The target is a DUF302 domain-containing protein from Betaproteobacteria: MTVVEANSNDGIVTLRSAYAFTETVEHLSAALTSHGATLFATIDHQAAAASVGLEMPPTTLIIFGNPKIGTPVMVERPLVALDLPSKVLVSEAAPGAVIVSFNSANYLRRRHSIPSKLAATLSPLEKLLEAAVAH

The starting design is a minibinder of 86 residues: SEEEKAMFEFFLEIFKGLTEYYAEKYGKPGKDSKKIADKVMKAFMKAEGNPDARLDVIDEGTKLIKEGKISEKDMLKAMEKAEKEQ

The site is largely helical. The binder's first helix runs from target His35 and Leu128, across Pro124, Thr121 and Pro72, to a charged edge formed by Glu76 and Lys117. Its third helix meets target Gly36, Lys68 and Ile69. All structures here are modeled, and every statement about binding is a prediction drawn from them, not a measurement.

Round 1 makes the mutation p.Phe10Gln in the binder's first helix, and predicted affinity is lower. Phe10 rests against target His35, Pro124 and Leu128, whereas the glutamine variant cannot be placed reliably on the target. A polar amide is probably a poor partner for this mostly nonpolar patch. The starting sequence remains the working design.

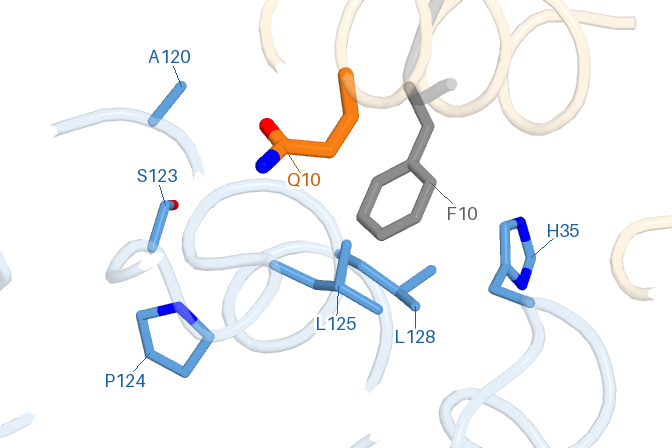
The mutation p.Phe10Gln near target His35, Pro124 and Leu128, with the old side chain in gray, the new one in orange and target residues in blue. Here and below, any dashes link polar atoms that lie close in one sampled model; the text goes by what most predictions agree on, which may be fewer bonds.

Round 2 combines p.Phe11Ile and p.Leu18Ile, and the pair ranks worse. In the first helix, binder Phe11 lies against target His35, and binder Leu18 against target Pro72 and Thr121. The variant's placement is too uncertain to show what replaces these contacts. Isoleucine branches close to the backbone and may fit either position poorly, but the two effects cannot be separated.

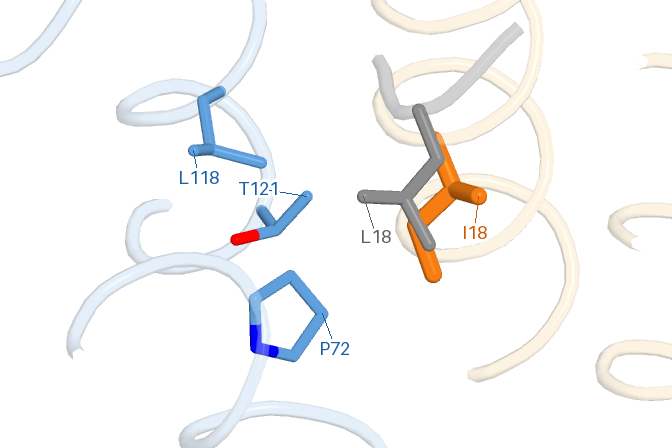
The mutation p.Leu18Ile with target Pro72, Leu118 and Thr121.

In round 3, p.Ile14Thr and p.Asp56Gln together come out behind in the prediction. Binder Ile14 touches target Pro124, while Asp56, in the binder's third helix, forms a salt bridge with target Lys68. No dependable arrangement emerges for the variant. The cost could lie in the reduced nonpolar surface, the lost charge or both.

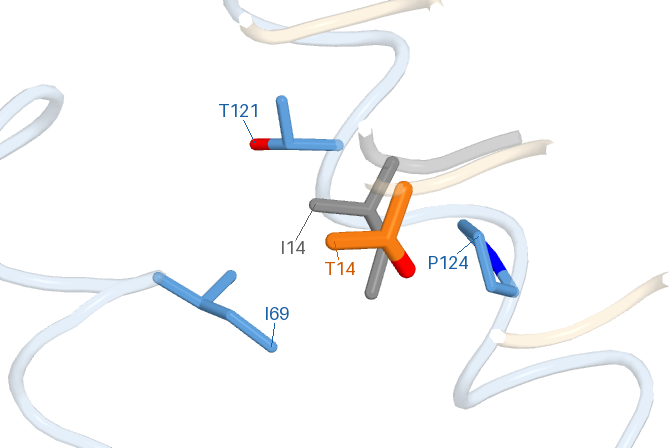
The mutation p.Ile14Thr with target Ile69, Thr121 and Pro124.

Round 4 pairs p.Ala6Glu with p.Glu72Ala, and predicted affinity is higher. Binder Ala6 has no lasting contact, but Glu6 reaches from the first helix to form a hydrogen bond with target His35. Position 72, in the binder's fourth helix, makes no steady contact in either form. The binder also shifts on the target, so the new bond is only one possible explanation. Both mutations enter the working design.

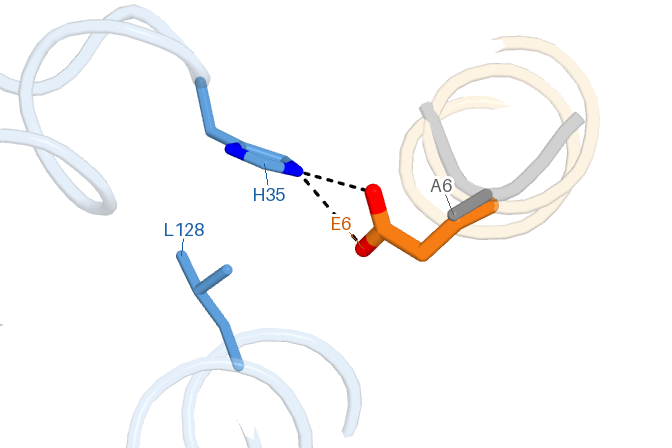
The mutation p.Ala6Glu beside target His35 and Leu128.

Round 5 introduces p.Phe10Asn and p.Phe11Glu, which rank far worse. Binder Phe10 now covers target Leu125 as well as His35, Pro124 and Leu128, and binder Phe11 adjoins the same histidine. With polar groups replacing both rings, the model finds no convincing placement, plausibly because so much nonpolar packing is removed at once.

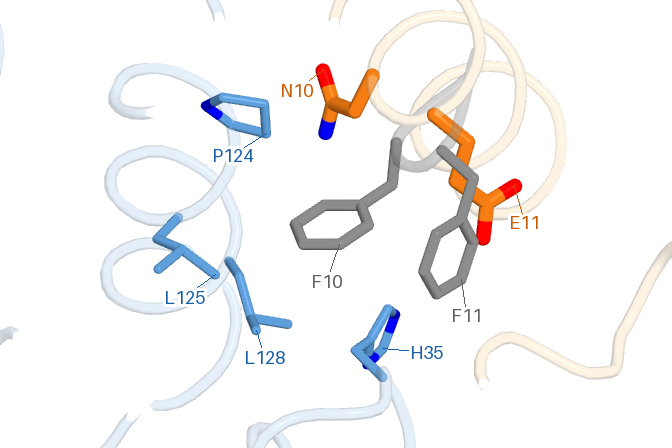
The mutations p.Phe10Asn and p.Phe11Glu with target His35, Pro124, Leu125 and Leu128.

In round 6, p.Phe11Leu is predicted to weaken binding. The original ring lies against target His35, and the leucine variant has no well-defined position on the target. Since leucine is also hydrophobic, the result suggests that the size or flat shape of the ring matters.

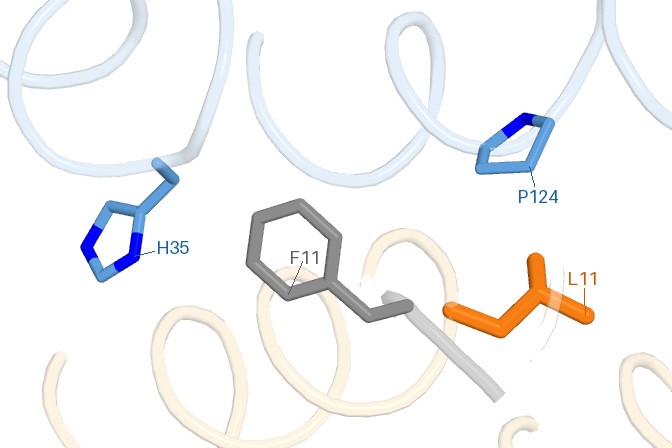
The mutation p.Phe11Leu near target His35 and Pro124.

Round 7 tries p.Glu6Tyr, which is predicted to be harmful. The glutamate that bonds to target His35 is gone, and the complex is too uncertain for tyrosine's contacts to be read. The missing bond need not be the cause, since a bulky ring may simply be hard to accommodate here.

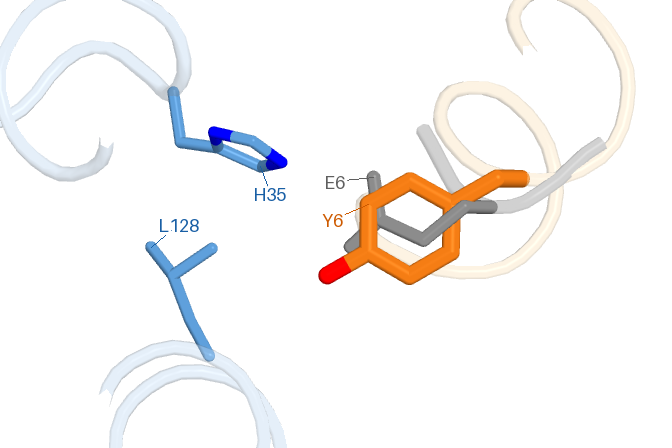
The mutation p.Glu6Tyr beside target His35 and Leu128.

With p.Phe10Leu in round 8, predicted affinity is much lower. Phenylalanine spans target His35, Pro124, Leu125 and Leu128, while leucine yields no trustworthy binding geometry. A smaller, branched side chain probably cannot cover the same patch, even though it keeps the position nonpolar.

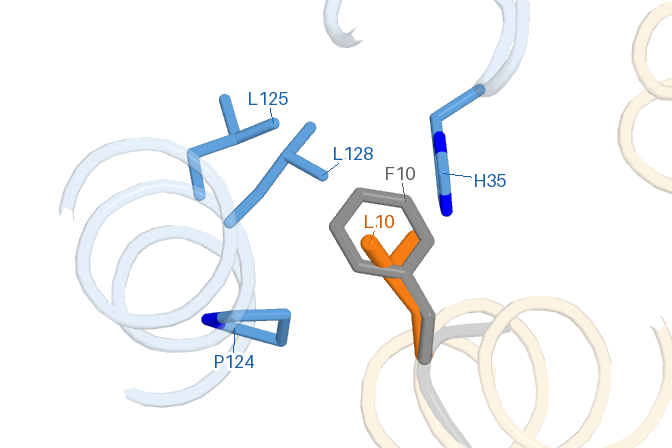
The mutation p.Phe10Leu with target His35, Pro124, Leu125 and Leu128.

Round 9 makes p.Phe11Gln, and the variant comes out far behind in the prediction. The ring beside target His35 gives way to a flexible amide, and the binder's position becomes uncertain. The penalty exceeds that for leucine, suggesting that position 11 benefits from nonpolar character as well as ring shape.

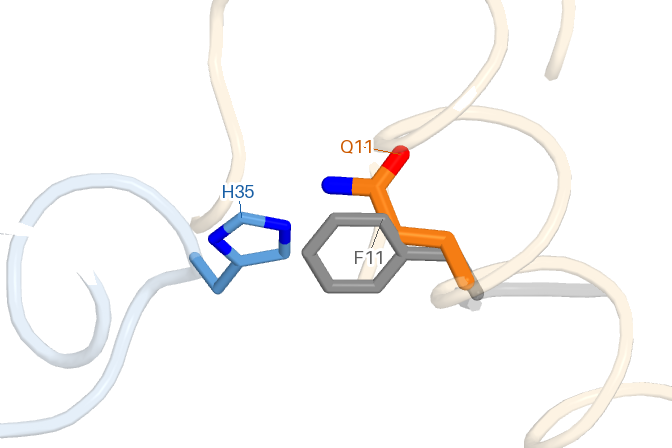
The mutation p.Phe11Gln next to target His35.

In round 10, p.Leu55Tyr in the third helix is predicted to strengthen binding. Leucine only grazes target Asn66, Lys68 and Ile69. Tyrosine packs against these residues and target Gly36, and forms a hydrogen bond to the backbone of target His35, as the binder shifts position. A long ring with a polar tip appears well suited to a surface that mixes side-chain carbon with accessible backbone. The working design takes on Tyr55.

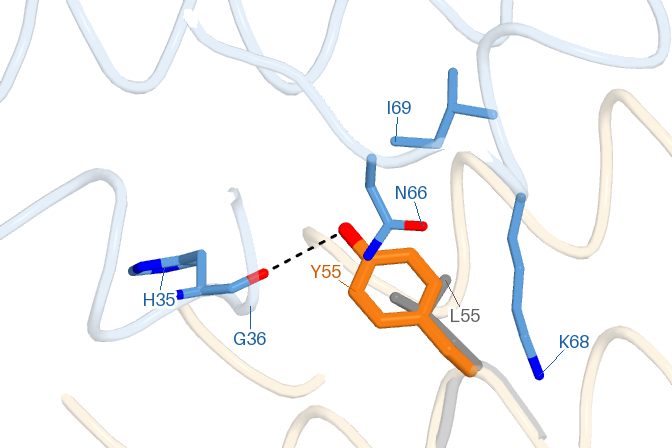
The mutation p.Leu55Tyr with target His35, Gly36, Asn66, Lys68 and Ile69.

Round 11 tests p.Leu18Phe, which ranks better. Phenylalanine keeps leucine's contacts with target Pro72 and Thr121 and extends to target Ile69 and Leu118. The larger side chain probably fills this mostly hydrophobic region more completely, and it is carried forward.

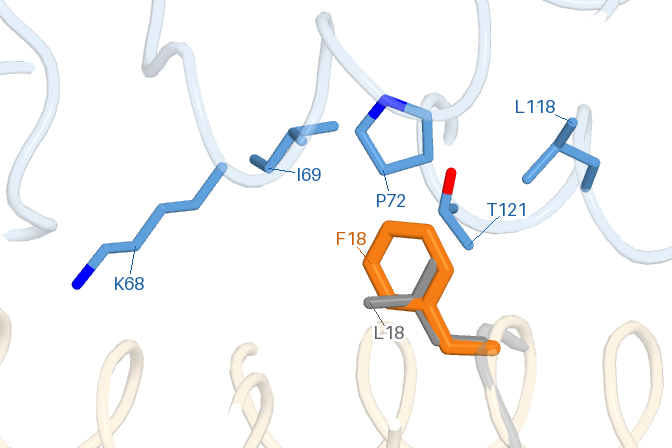
The mutation p.Leu18Phe among target Ile69, Pro72, Leu118 and Thr121.

Round 12 joins p.Ile14Val to p.Lys25Met, and predicted affinity is much lower. Binder Val14 still touches target Pro124 but no longer reaches target Ile69, with which binder Phe18 also loses contact. Farther along the first helix, methionine gives up lysine's salt bridge to target Glu76. Binder Phe11 gains packing on target His35, evidently without compensating. Either mutation, or both, could account for the drop.

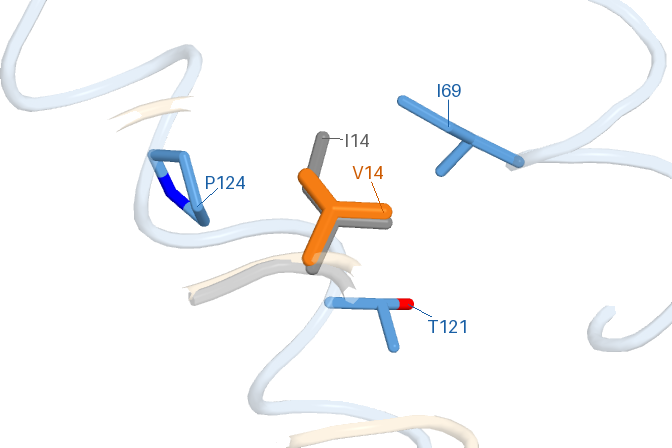
The mutation p.Ile14Val with target Ile69, Thr121 and Pro124.

In round 13, p.Phe11His ranks worse. In the current working design, Phe11 only brushes target His35, whereas the new histidine packs against that residue and forms a hydrogen bond to its backbone. The contacts therefore do not explain the result. Burying a more polar ring may carry a cost, or phenylalanine may help support the binder's own fold.

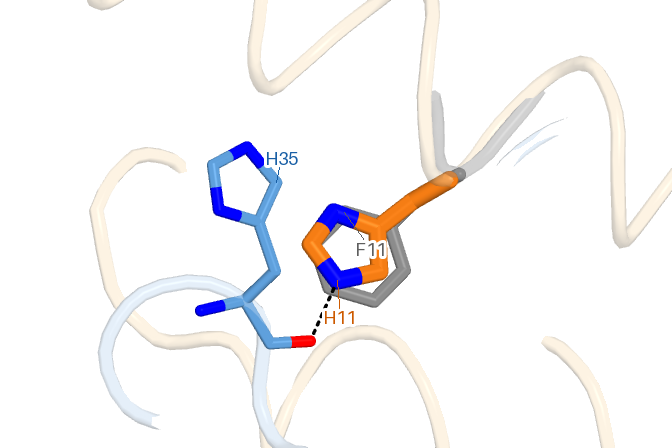
The mutation p.Phe11His next to target His35.

Round 14 introduces p.Tyr55Ser, which is predicted to weaken binding. Serine forms a hydrogen bond with target Asn66 and still touches Lys68, but loses tyrosine's bond to the target backbone and its packing on Gly36, Asn66 and Ile69. Binder Phe11 and Pro51 pick up contacts with target His35 and Gly36, respectively. As with leucine earlier, the shorter side chain seems unable to match tyrosine's reach.

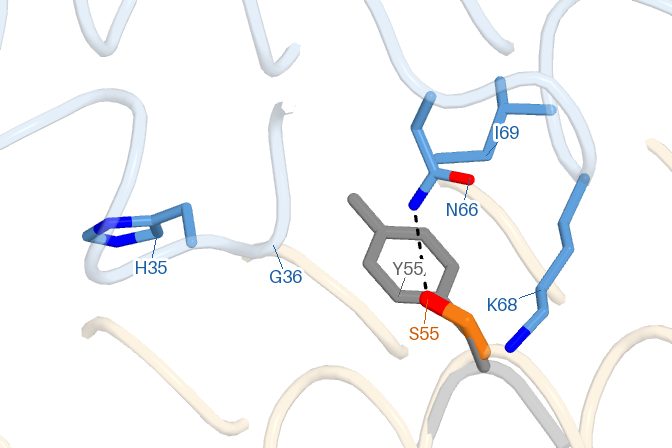
The mutation p.Tyr55Ser with target His35, Gly36, Asn66, Lys68 and Ile69.

Round 15 repeats p.Phe10Leu, now with binder Tyr55 and Phe18 present, and it ranks far worse. This time the contacts can be read: leucine retains target Pro124 but loses His35, Leu125 and Leu128. Binder Glu6 also loses its bond and packing with target His35, and binder Tyr55 loses its bond to that residue's backbone. The ring at position 10 thus appears to hold neighboring interactions in register.

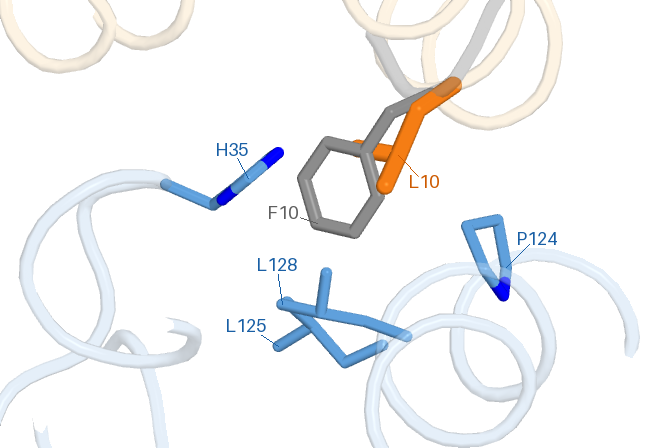
The mutation p.Phe10Leu near target His35, Pro124, Leu125 and Leu128.

In round 16, p.Glu6Ala is predicted to be harmless, ranking about the same. Alanine gives up the hydrogen bond and packing with target His35, while binder Phe11 gains contact there. The glutamate seems dispensable in this background, a reason for caution in crediting it with the gain in round 4. The working design keeps Glu6.

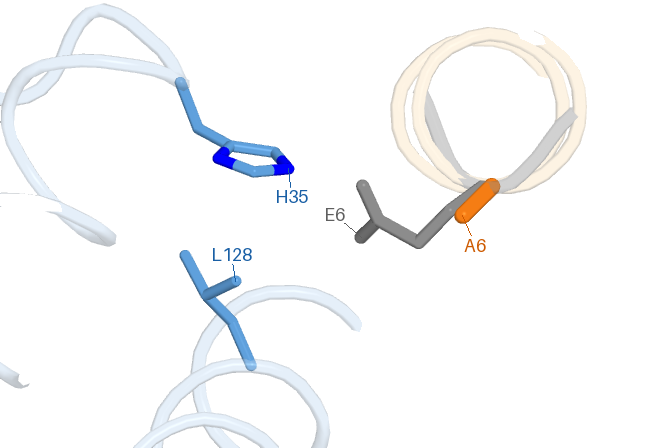
The mutation p.Glu6Ala beside target His35 and Leu128.

Round 17 makes p.Ala23Gly in the first helix, and it comes out ahead in the prediction. Neither residue makes a lasting contact with the target, so the interface offers no direct explanation. Glycine usually loosens a helix and might allow a small adjustment, but that is conjecture. Gly23 joins the working design.

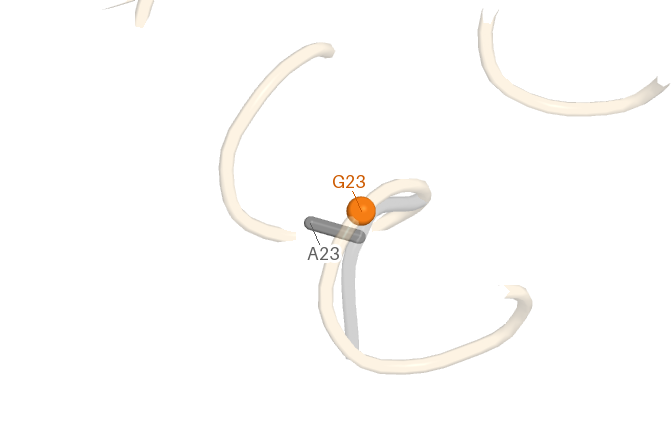
The mutation p.Ala23Gly, with no target residue near enough to be drawn.

With p.Glu13Ile in round 18, predicted affinity is essentially unchanged. Isoleucine preserves the first helix's contact with target Pro124 at this position but cannot form glutamate's salt bridge to target Lys127. That charge pair may contribute little, as is common where water competes for both partners. Glu13 is retained.

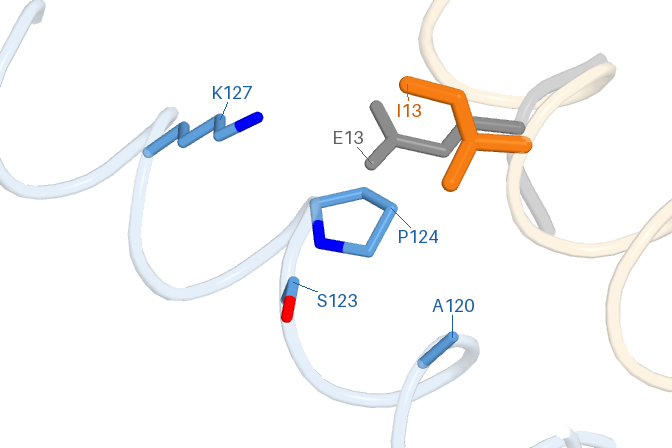
The mutation p.Glu13Ile with target Ala120, Ser123, Pro124 and Lys127.

Round 19 tries p.Phe10Met, which is predicted to be very harmful. Methionine reaches target His35 and Pro124 but not Leu125 or Leu128, and binder Glu6 loses its hydrogen bond to the histidine. Like leucine, this flexible hydrophobic chain apparently cannot replace the breadth of a rigid ring.

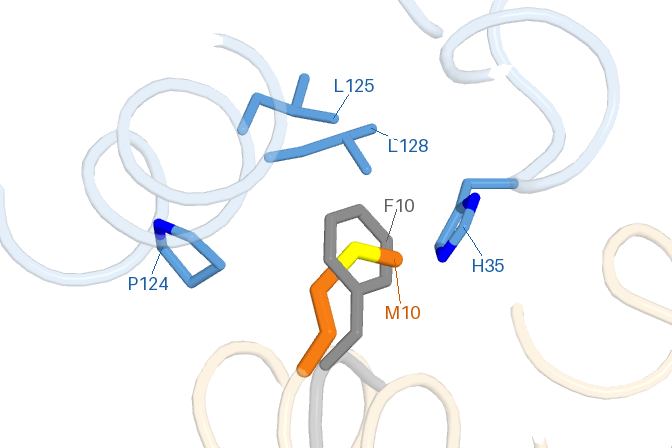
The mutation p.Phe10Met with target His35, Pro124, Leu125 and Leu128.

The best design overall is the one from round 17, carrying p.Ala6Glu, p.Leu18Phe, p.Ala23Gly, p.Leu55Tyr and p.Glu72Ala. It ranks far better than the starting design, and its interface is predicted with confidence.

Its sequence is: SEEEKEMFEFFLEIFKGFTEYYGEKYGKPGKDSKKIADKVMKAFMKAEGNPDARYDVIDEGTKLIKEGKISAKDMLKAMEKAEKEQ

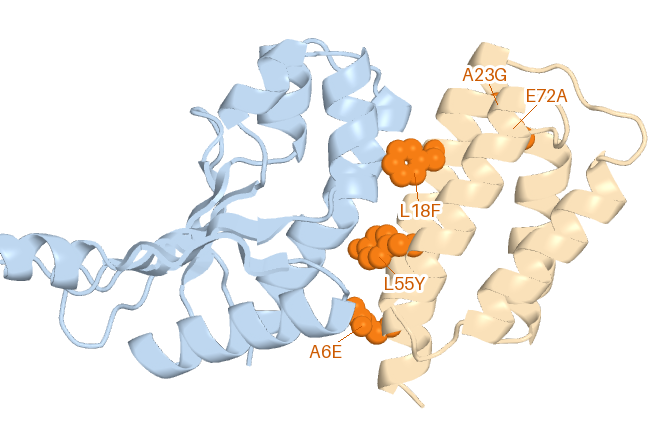
The whole final complex, with the target in pale blue, the binder in pale orange and side chains that differ from the start as orange spheres.

Against this target, the predictions favor an interface carried by aromatic side chains. Binder position 10 calls for phenylalanine to span target His35, Pro124, Leu125 and Leu128, and position 11 also prefers phenylalanine despite its light contact. At binder position 18, phenylalanine covers target Ile69, Pro72, Leu118 and Thr121. At position 55, tyrosine combines broad packing with a hydrogen bond to the backbone of target His35.

Around this core, the predictions support keeping binder Ile14 against target Ile69 and Pro124, binder Lys25 opposite target Glu76, and binder Asp56 opposite target Lys68, although each is changed only as part of a pair. Binder Tyr21 bonds to target Glu76 and packs around Lys117, but its importance is untested. Glycine is favored at binder position 23 for unclear reasons, while position 6 tolerates alanine and position 13 isoleucine. The changes to avoid, by these predictions, are polar or aliphatic replacements at positions 10 and 11, tyrosine at position 6, and shorter side chains at positions 18 and 55, even where the replacement offers a new hydrogen bond.